# Reading a minibinder interface on Bm11347

Our target is Bm11347, a protein from the parasitic worm Brugia, and the sequence we use may be just one domain of it. The site is mostly helical and lies toward the N-terminal end.

Target sequence: MLFFKVQKVCTTIREHILSLDDIHITDLYTTVILTYLKEQPPQVSKALLALREQSLKLPHGKELEKKWIAYVSLLAPTENLFNVALSTYDLNLTLAVAENSQMDPKEYLPLLADFQTQSSPAYQKFKIDIYLGMFRRAIRNLSELDDRWNEAAEIIKRQNLYTEALIVYRGKKTYLACILTILFCKDL

Our starting minibinder, 68 residues long: SISDFFERLLDDSGDFDEIFDRLASLLLNILRSAKNSSGSEVSKIIEEVIDLLIQLDVIEARRRRRRR

Predicted starting complex, target first:
């Protein structure tokens, strides 16, 4: 409601630029990024995903990606751009963001390597979500893995996510275990 | 300057939709002219105009609340 017209203007600018040829789109791409950052609330993760997608279309896109990440770092109203990048589940984008930051490689490289080595995409996303403290999203990702119910149950109990668990596990093999866990824990 | 233009529009007008439309038209003219300017120059000007549009919405919301 507040800022509805501003949101429409941002969308219109973005659509106009994206309707141009590739040379002009690339030259004006900082404006595409800007329109995401000026949305209310600011769409920082969308800006990062957009610059990643555009850079992958270009033969020398890695240099542009670095330039565009620096632009986002300057203008984005966030204290933790690394965590915003990580929330997209794009580990290559997250690495690029970290390389353009003041972060210690001795800390972020082992962290990203641990995420990268997970054999299941769902478990990788779960581990990322736990690191970010996004527990509702974490149990959604973990629920895709039938053999991880015990780990999910501990998070549901610790984070008091009983209502979300009923929604997420509806139709899953472990739904009965979910119901019994909730009844047992709420009675205790 | 764009800021001076905005202040004149606020002084002259009682219609916030008209002020918004004039700023939006300025944005479209900037975009149509953009191929003759660097992308960083275009971004800077567009940021200024968007910030004025945000300010306009805040001013409008305050005036609606200030009824006495």
């Amino acid at each position: 409601m507040l800022f509805f017209k501003v949101q429409k203007v941002c969308t219109t600018i973005r659509e106009h630029i994206l309707s141009l040829d590739d040379i002009h789109i690339t030259d004006l791409y900082t404006t595409v990024i800007l329109t995401y950052l000026k949305e209310q609330p600011p769409q920082v993760s969308k800006a990062l995903l957009a610059l990643r997608e555009q850079s992958l279309k270009l033969p020398h896109g890695k240099e542009l990606e670095k330039k565009w990440i620096a632009y986002v770092s300057l203008l984005a109203p966030t204290e933790n751009l690394f965590n915003v990048a990580l929330s997209t589940y794009d580990l290559n984008l997250t690495l690029a963001v970290a390389e353009n930051s003041q972060m210690d490689p001795k800390e972020y490289l082992p962290l990203l390597a641990d995420f990268q080595t997970q054999s299941s995409p769902a478990y990788q996303k779960f581990k990322i979500d736990i690191y970010l403290g996004m527990f509702r999203r974490a149990i959604r990702n973990l629920s895709e893995l039938d053999d991880r119910w015990n780990e999910a149950a501990e998070i549901i109990k610790r984070q008091n996510l009983y209502t979300e668990a009923l929604i997420v596990y509806r139709g899953k093999k472990t739904y009965l275990a979910c119901i019994l866990t909730i009844l047992f824990c709420k009675d205790l | 300057s764009i800021s001076d233009f905005f202040e004149r529009l606020l002084d002259d007008s009682g219609d916030f939709d008209e002020i918004f439309d004039r700023l939006a038209s300025l944005l479209l003219n900037i975009l149509r002219s953009a191929k003759n300017s660097s992308g960083s120059e275009v971004s800077k000007i567009i940021e200024e105009v968007i910030d004025l549009l945000i300010q306009l919405d805040v001013i409008e919301a305050r005036r609606r609340r200030r009824r006495r």

Everything we conclude about binding here comes from computed structures, with nothing measured.

The binder faces the target with its second and third helices. Each round makes replacements in the template, meaning the best design so far, and is judged against it.

## The surface around target Val9 and Ile13

In round one we change binder Leu27 to Phe, and the predicted effect is strongly negative. Leucine rests against target Ile13, whereas the variant cannot be placed on the target with confidence. A rigid aromatic ring may be too bulky here. We keep the starting design.

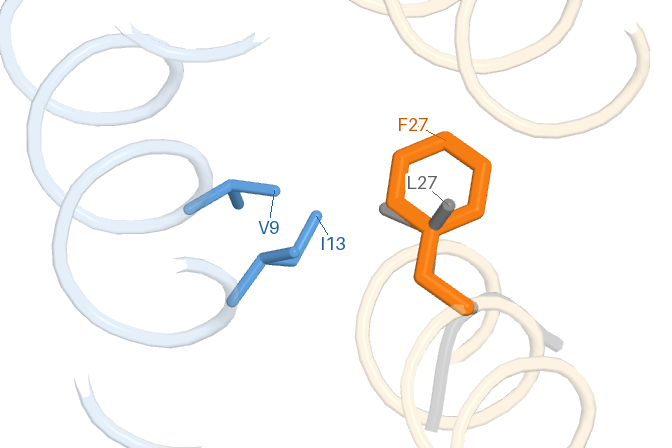
Binder Leu27 to Phe near target Val9 and Ile13, with the old side chain gray, the new one orange and target residues blue. In every panel, a dashed line is a polar contact in that particular model; the text counts only contacts that most of the models share.

Round two pairs Leu53 to Asn with Ala61 to Ser, and the result is a far poorer predicted binder. Leu53 covers target Val9, while Ala61 only grazes target Leu2. No dependable pose emerges afterward. Putting a polar amide against valine is the likelier culprit, but we cannot separate the replacements, and both are dropped.

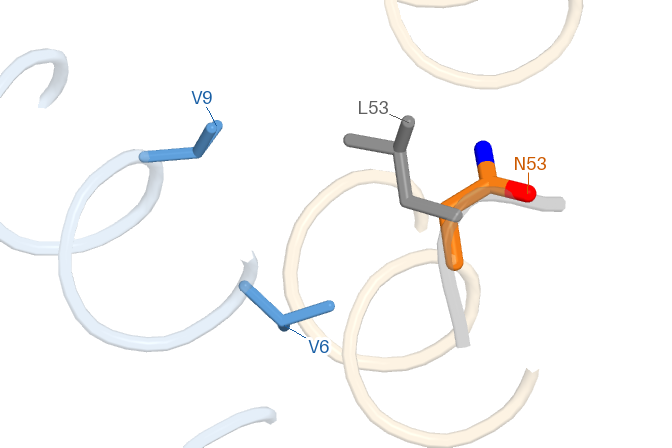
Leu53 to Asn beside target Val6 and Val9, with the variant laid onto the earlier design's pose.

## The binder's loop and the start of helix 3

Round three brings Lys35 to Asp and Ser38 to Asn, and predicted binding is essentially unchanged. Lys35 only brushes target His24, and neither Ser38 nor either new residue has a lasting target contact. Elsewhere, binder Asp21 gains a salt bridge to target Lys5, and binder Ser43 trades hydrogen bonds with target Thr30 and Thr31 for bonding to Tyr71. These loop positions seem tolerant. The template stays.

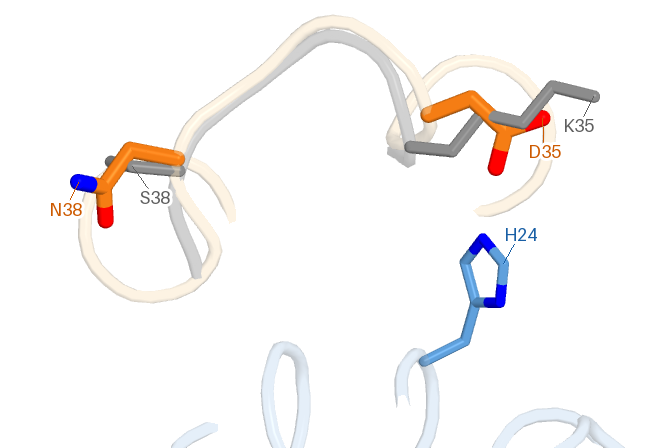
Lys35 to Asp and Ser38 to Asn, with target His24.

In round four, Ser43 to Asn comes with Val49 to Ile, and the pair outperforms the template in silico. Serine hydrogen-bonds to target Thr30 and Thr31. Asparagine keeps both partners and adds Tyr71, plausibly because its longer amide can donate and accept hydrogen bonds across this polar patch. Position 49 makes no steady target contact either way, though it could influence the binder's own packing, so the credit remains shared.

Binder Leu31 also gains a backbone hydrogen bond with target His16, while binder Glu47 loses target Lys38 and binder Asp57 stops packing against target Phe3. This variant becomes the template.

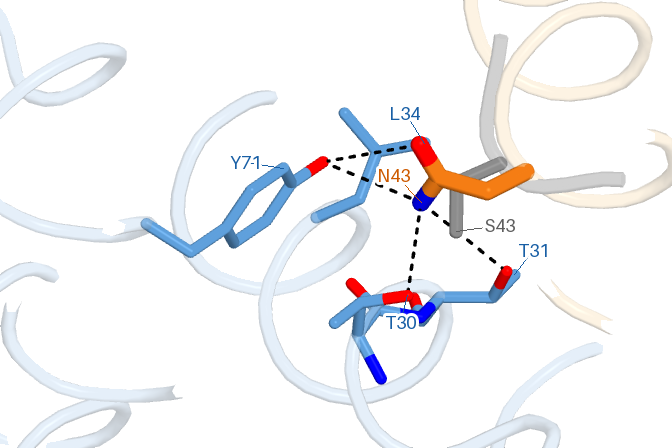
Ser43 to Asn among target Thr30, Thr31, Leu34 and Tyr71.

Round five changes Gly39 to Pro, and this is expected to enhance affinity. Glycine makes a backbone hydrogen bond with target Asp27; proline, which has no backbone NH, packs against that residue instead. We are at the start of helix 3, where proline is often comfortable, and its ring may steady a flexible junction. Binder Glu47 and Asp57 recover their contacts with target Lys38 and Phe3, although binder Asn43 gives up hydrogen bonding to Thr30. We carry Pro39 forward with Asn43 and Ile49.

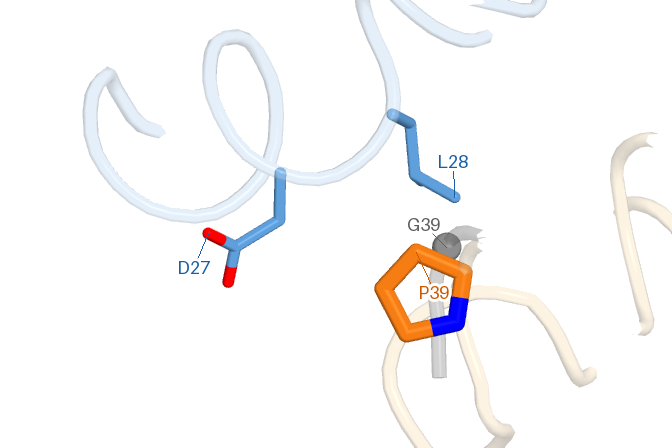
Gly39 to Pro beside target Asp27 and Leu28.

## The nonpolar faces of helices 2 and 3

With Ile50 to Leu in round six, the predicted effect is neutral. Isoleucine lies against target Ile13 and Lys38, and leucine reaches Cys10 and Leu34 as well. Meanwhile the salt bridge from binder Glu47 to target Lys38 disappears. Notice that touching more residues need not improve a prediction. Either aliphatic shape seems to serve, and the template retains isoleucine.

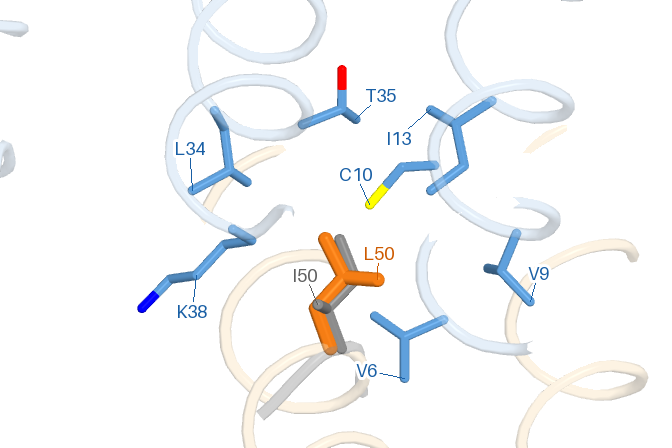
Ile50 to Leu, surrounded by target residues including Cys10, Ile13, Leu34 and Lys38.

Round seven takes Leu31 to Gln, which is predicted to impair binding severely. Leucine sits against target Ile13 and His16, with its backbone hydrogen-bonded to the histidine. With glutamine, the complex has no reliable arrangement. The side chains are of broadly similar size, so the loss of nonpolar surface is a reasonable explanation. Leucine stays.

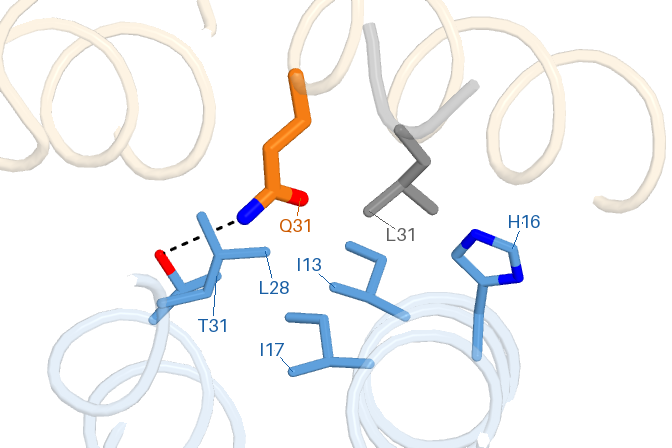
Leu31 to Gln near target Ile13, His16 and Ile17.

In round eight, Leu31 to Arg together with Asp51 to Ala underperforms badly in silico. Arginine puts a charge where leucine meets target Ile13, and alanine cannot make aspartate's salt bridge to target Lys38. The pose is again uncertain. The glutamine result makes us suspect position 31, but either replacement could contribute, and we keep neither.

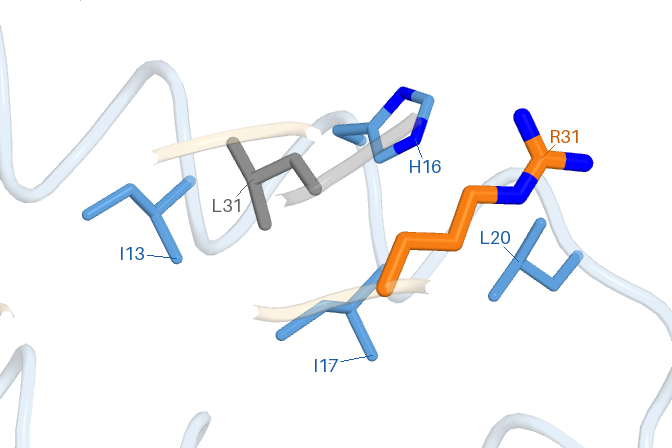
Leu31 to Arg beside target Ile13, His16, Ile17 and Leu20.

Round nine combines Ala34 to Leu and Ile54 to Phe, and is expected to reduce affinity sharply. Ala34 lightly touches target Leu28, and Ile54 nestles against target Phe3 and Val6. The variant finds no convincing placement. Both new residues are hydrophobic, so a mismatch of shape at one or both positions is plausible. The template stands.

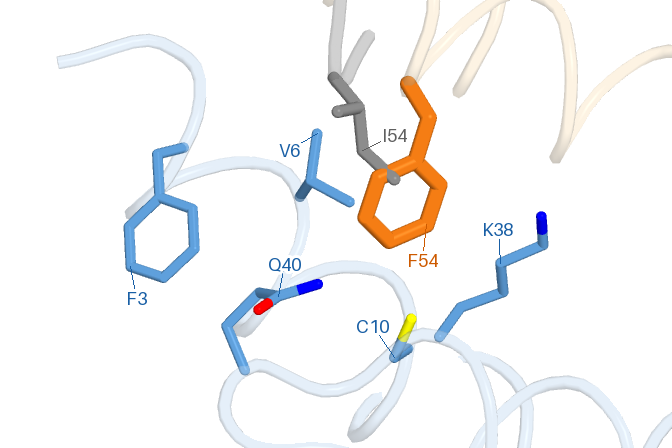
Ile54 to Phe, with target Phe3, Val6, Cys10, Lys38 and Gln40.

For round ten we have Val58 to Ile, and the design performs about the same in silico. Both side chains lean on target Phe3, and the extra carbon brings no new partner. We stay with valine.

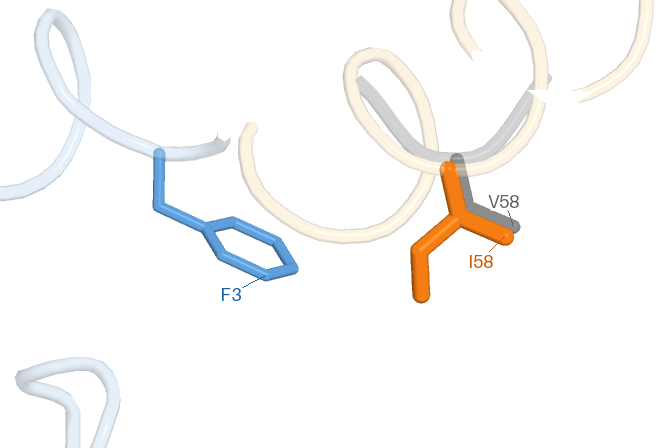
Val58 to Ile against target Phe3.

## Target Lys38 and the neighboring helix contacts

Round eleven makes Leu28 to Glu and Glu47 to Tyr in the binder, giving a poorer predicted binder. Leu28 skims target Thr12, while its replacement makes no steady contact. Tyr47 still packs against target Leu34 and Lys38 and adds Leu75, but cannot form glutamate's salt bridge. Binder Asn43 also loses some contact with target Thr30 and Thr31, and binder Ile54 leaves Phe3. The ring may be shifting helix 3, though Glu28 could share the blame. Neither is retained.

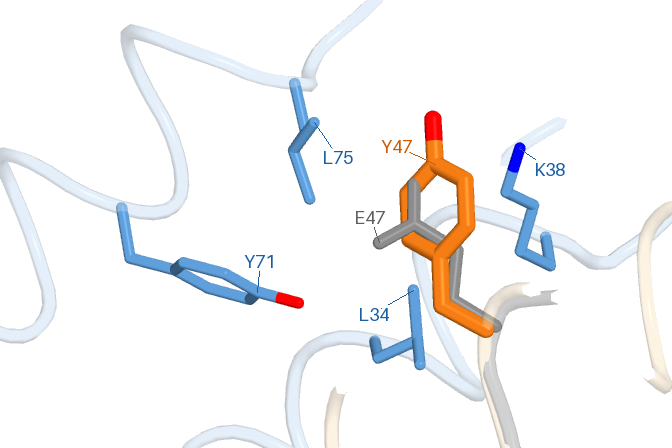
Glu47 to Tyr among target Leu34, Lys38, Tyr71 and Leu75.

Next, in round twelve, come Ala34 to Asp and Ile54 to Val, with a large negative predicted effect. No trustworthy pose remains. Aspartate brings charge near target Leu28, and valine offers less surface to target Phe3 and Val6. Both positions may be particular about their side chains, but they have only changed together, so just one might be responsible. We keep Ala34 and Ile54.

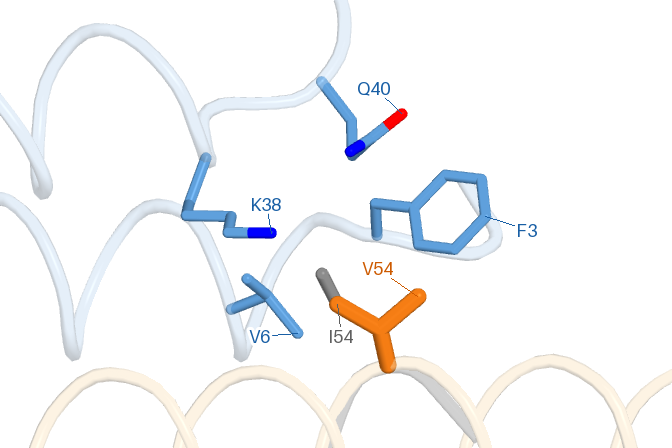
Ile54 to Val near target Phe3, Val6, Lys38 and Gln40.

Round thirteen joins Leu31 to Gln with Ile46 to Tyr, and falls far below the template in silico. Leu31 and Ile46 both lie against target Ile13, with Ile46 also touching Thr31, and the variant cannot be positioned reliably. Gln31 alone already has this effect, so we learn little about tyrosine except that it offers no rescue. Both are discarded.

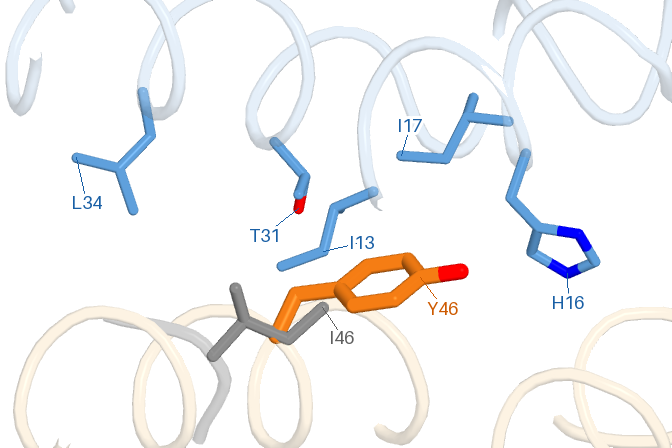
Ile46 to Tyr, with target Ile13, His16, Ile17, Thr31 and Leu34.

In round fourteen, Leu27 to Val and Asp51 to Glu are predicted to impair binding. Valine still touches target Ile13, and Glu51 preserves the salt bridge to target Lys38. Yet binder Glu47 loses that lysine and binder Ile54 loses target Phe3. The local contacts do not explain the decline, though altered side-chain lengths may change how the helices sit. The template is unchanged.

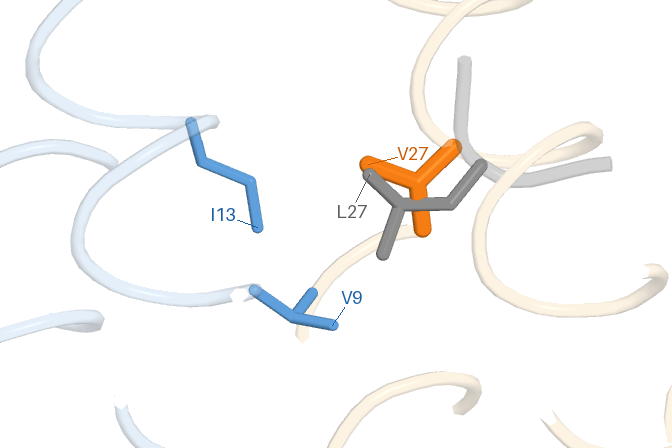
Leu27 to Val beside target Val9 and Ile13.

## From target Lys5 across the site

Round fifteen introduces Phe20 to Pro and Pro39 to Val, and is expected to reduce affinity greatly. Phe20 covers target Lys5 and Val9, whereas Pro20 meets Lys5 and Lys8. Position 39 moves from target Asp27 to Leu28. Binder Asp17 loses its salt bridge to Lys5, and binder Leu31 loses Ile13 and its hydrogen bond with His16. Proline within helix 2 probably distorts it, while removing Pro39 may cost something too. We adopt neither replacement.

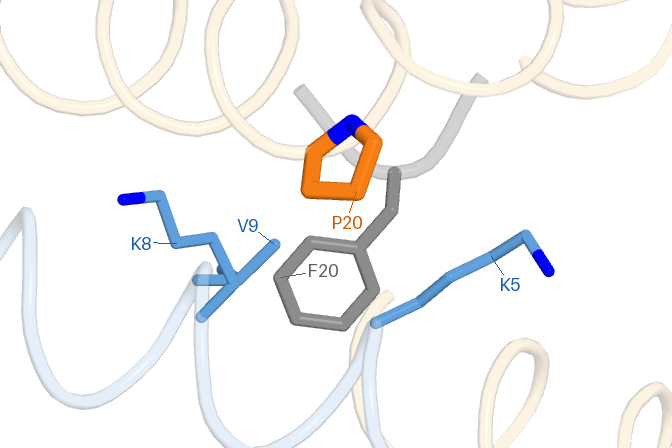
Phe20 to Pro near target Lys5, Lys8 and Val9, with the old binder laid onto the new pose.

Round sixteen is Leu31 to Ala, and this makes a much poorer predicted binder. Where leucine packs against target Ile13 and His16, alanine scarcely reaches them. Binder Ile50 also loses Ile13, and contacts with target Lys38 and Phe3 thin out. Taken with glutamine and arginine, this suggests the position needs both nonpolar character and enough volume. Leu31 remains.

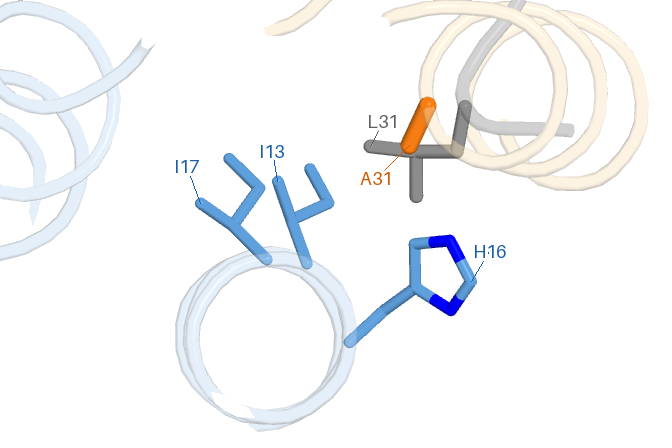
Leu31 to Ala facing target Ile13, His16 and Ile17.

In round seventeen, we make Glu47 to Lys and Asp57 to Arg, and the predicted effect is negative. Lys47 packs against target Leu34 and Leu75, but places a positive charge near target Lys38, where glutamate has a salt bridge. Arg57 touches target Leu2 and Phe3 without aspartate's hydrogen bond to the Phe3 backbone. As in the Tyr47 variant, binder Asn43 and Ile54 lose contacts. Repulsion may add to a shift of helix 3, but neither replacement is tested alone. We keep the template.

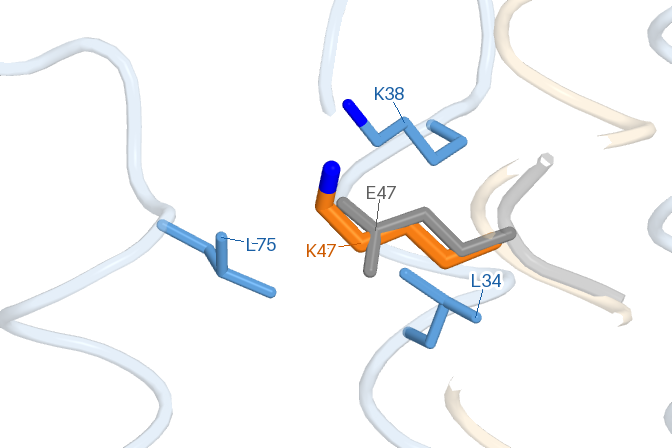
Glu47 to Lys beside target Leu34, Lys38 and Leu75.

## The interface as a whole

The best design is the template from round five, carrying Gly39 to Pro, Ser43 to Asn and Val49 to Ile. It far outperforms the starting design in silico, and its interface is predicted with confidence.

Final sequence: SISDFFERLLDDSGDFDEIFDRLASLLLNILRSAKNSSPSEVNKIIEEIIDLLIQLDVIEARRRRRRR

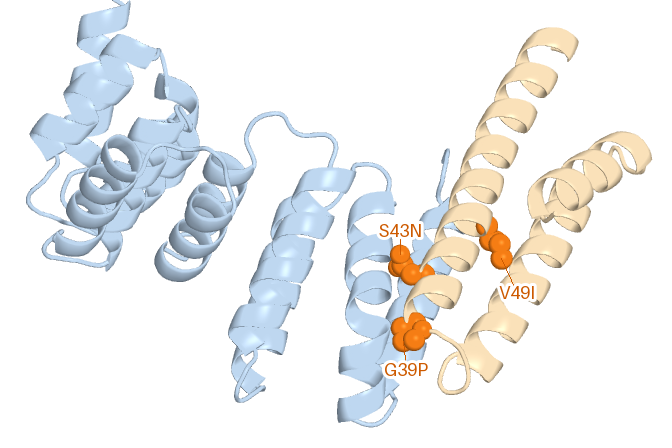
The final complex, with the target pale blue, the binder pale orange and the side chains at replaced positions 39, 43 and 49 as orange spheres.

So what does this target want? The predictions favor a well-fitted nonpolar face over its Phe3, Val6, Val9, Ile13 and His16. The clearest preferences are for leucine at binder positions 31 and 27. Binder Phe20, Ile46, Leu53 and Ile54 complete that face, with Ala34 at its margin, although their evidence comes from paired replacements. Position 50 accepts isoleucine or leucine, and position 58 valine or isoleucine.

Around that face, the predictions favor proline at binder position 39, against target Asp27, and a design with asparagine at 43, hydrogen-bonding to target Thr31 and Tyr71. They also lean toward keeping acidic residues at binder positions 47 and 51 opposite target Lys38, and at 17 opposite Lys5, though the Glu47 salt bridge can lapse without a predicted cost. They argue against polar or very small side chains at 31 and an aromatic ring at 27 and, more tentatively, against proline inside helix 2 or a positive charge facing target Lys38.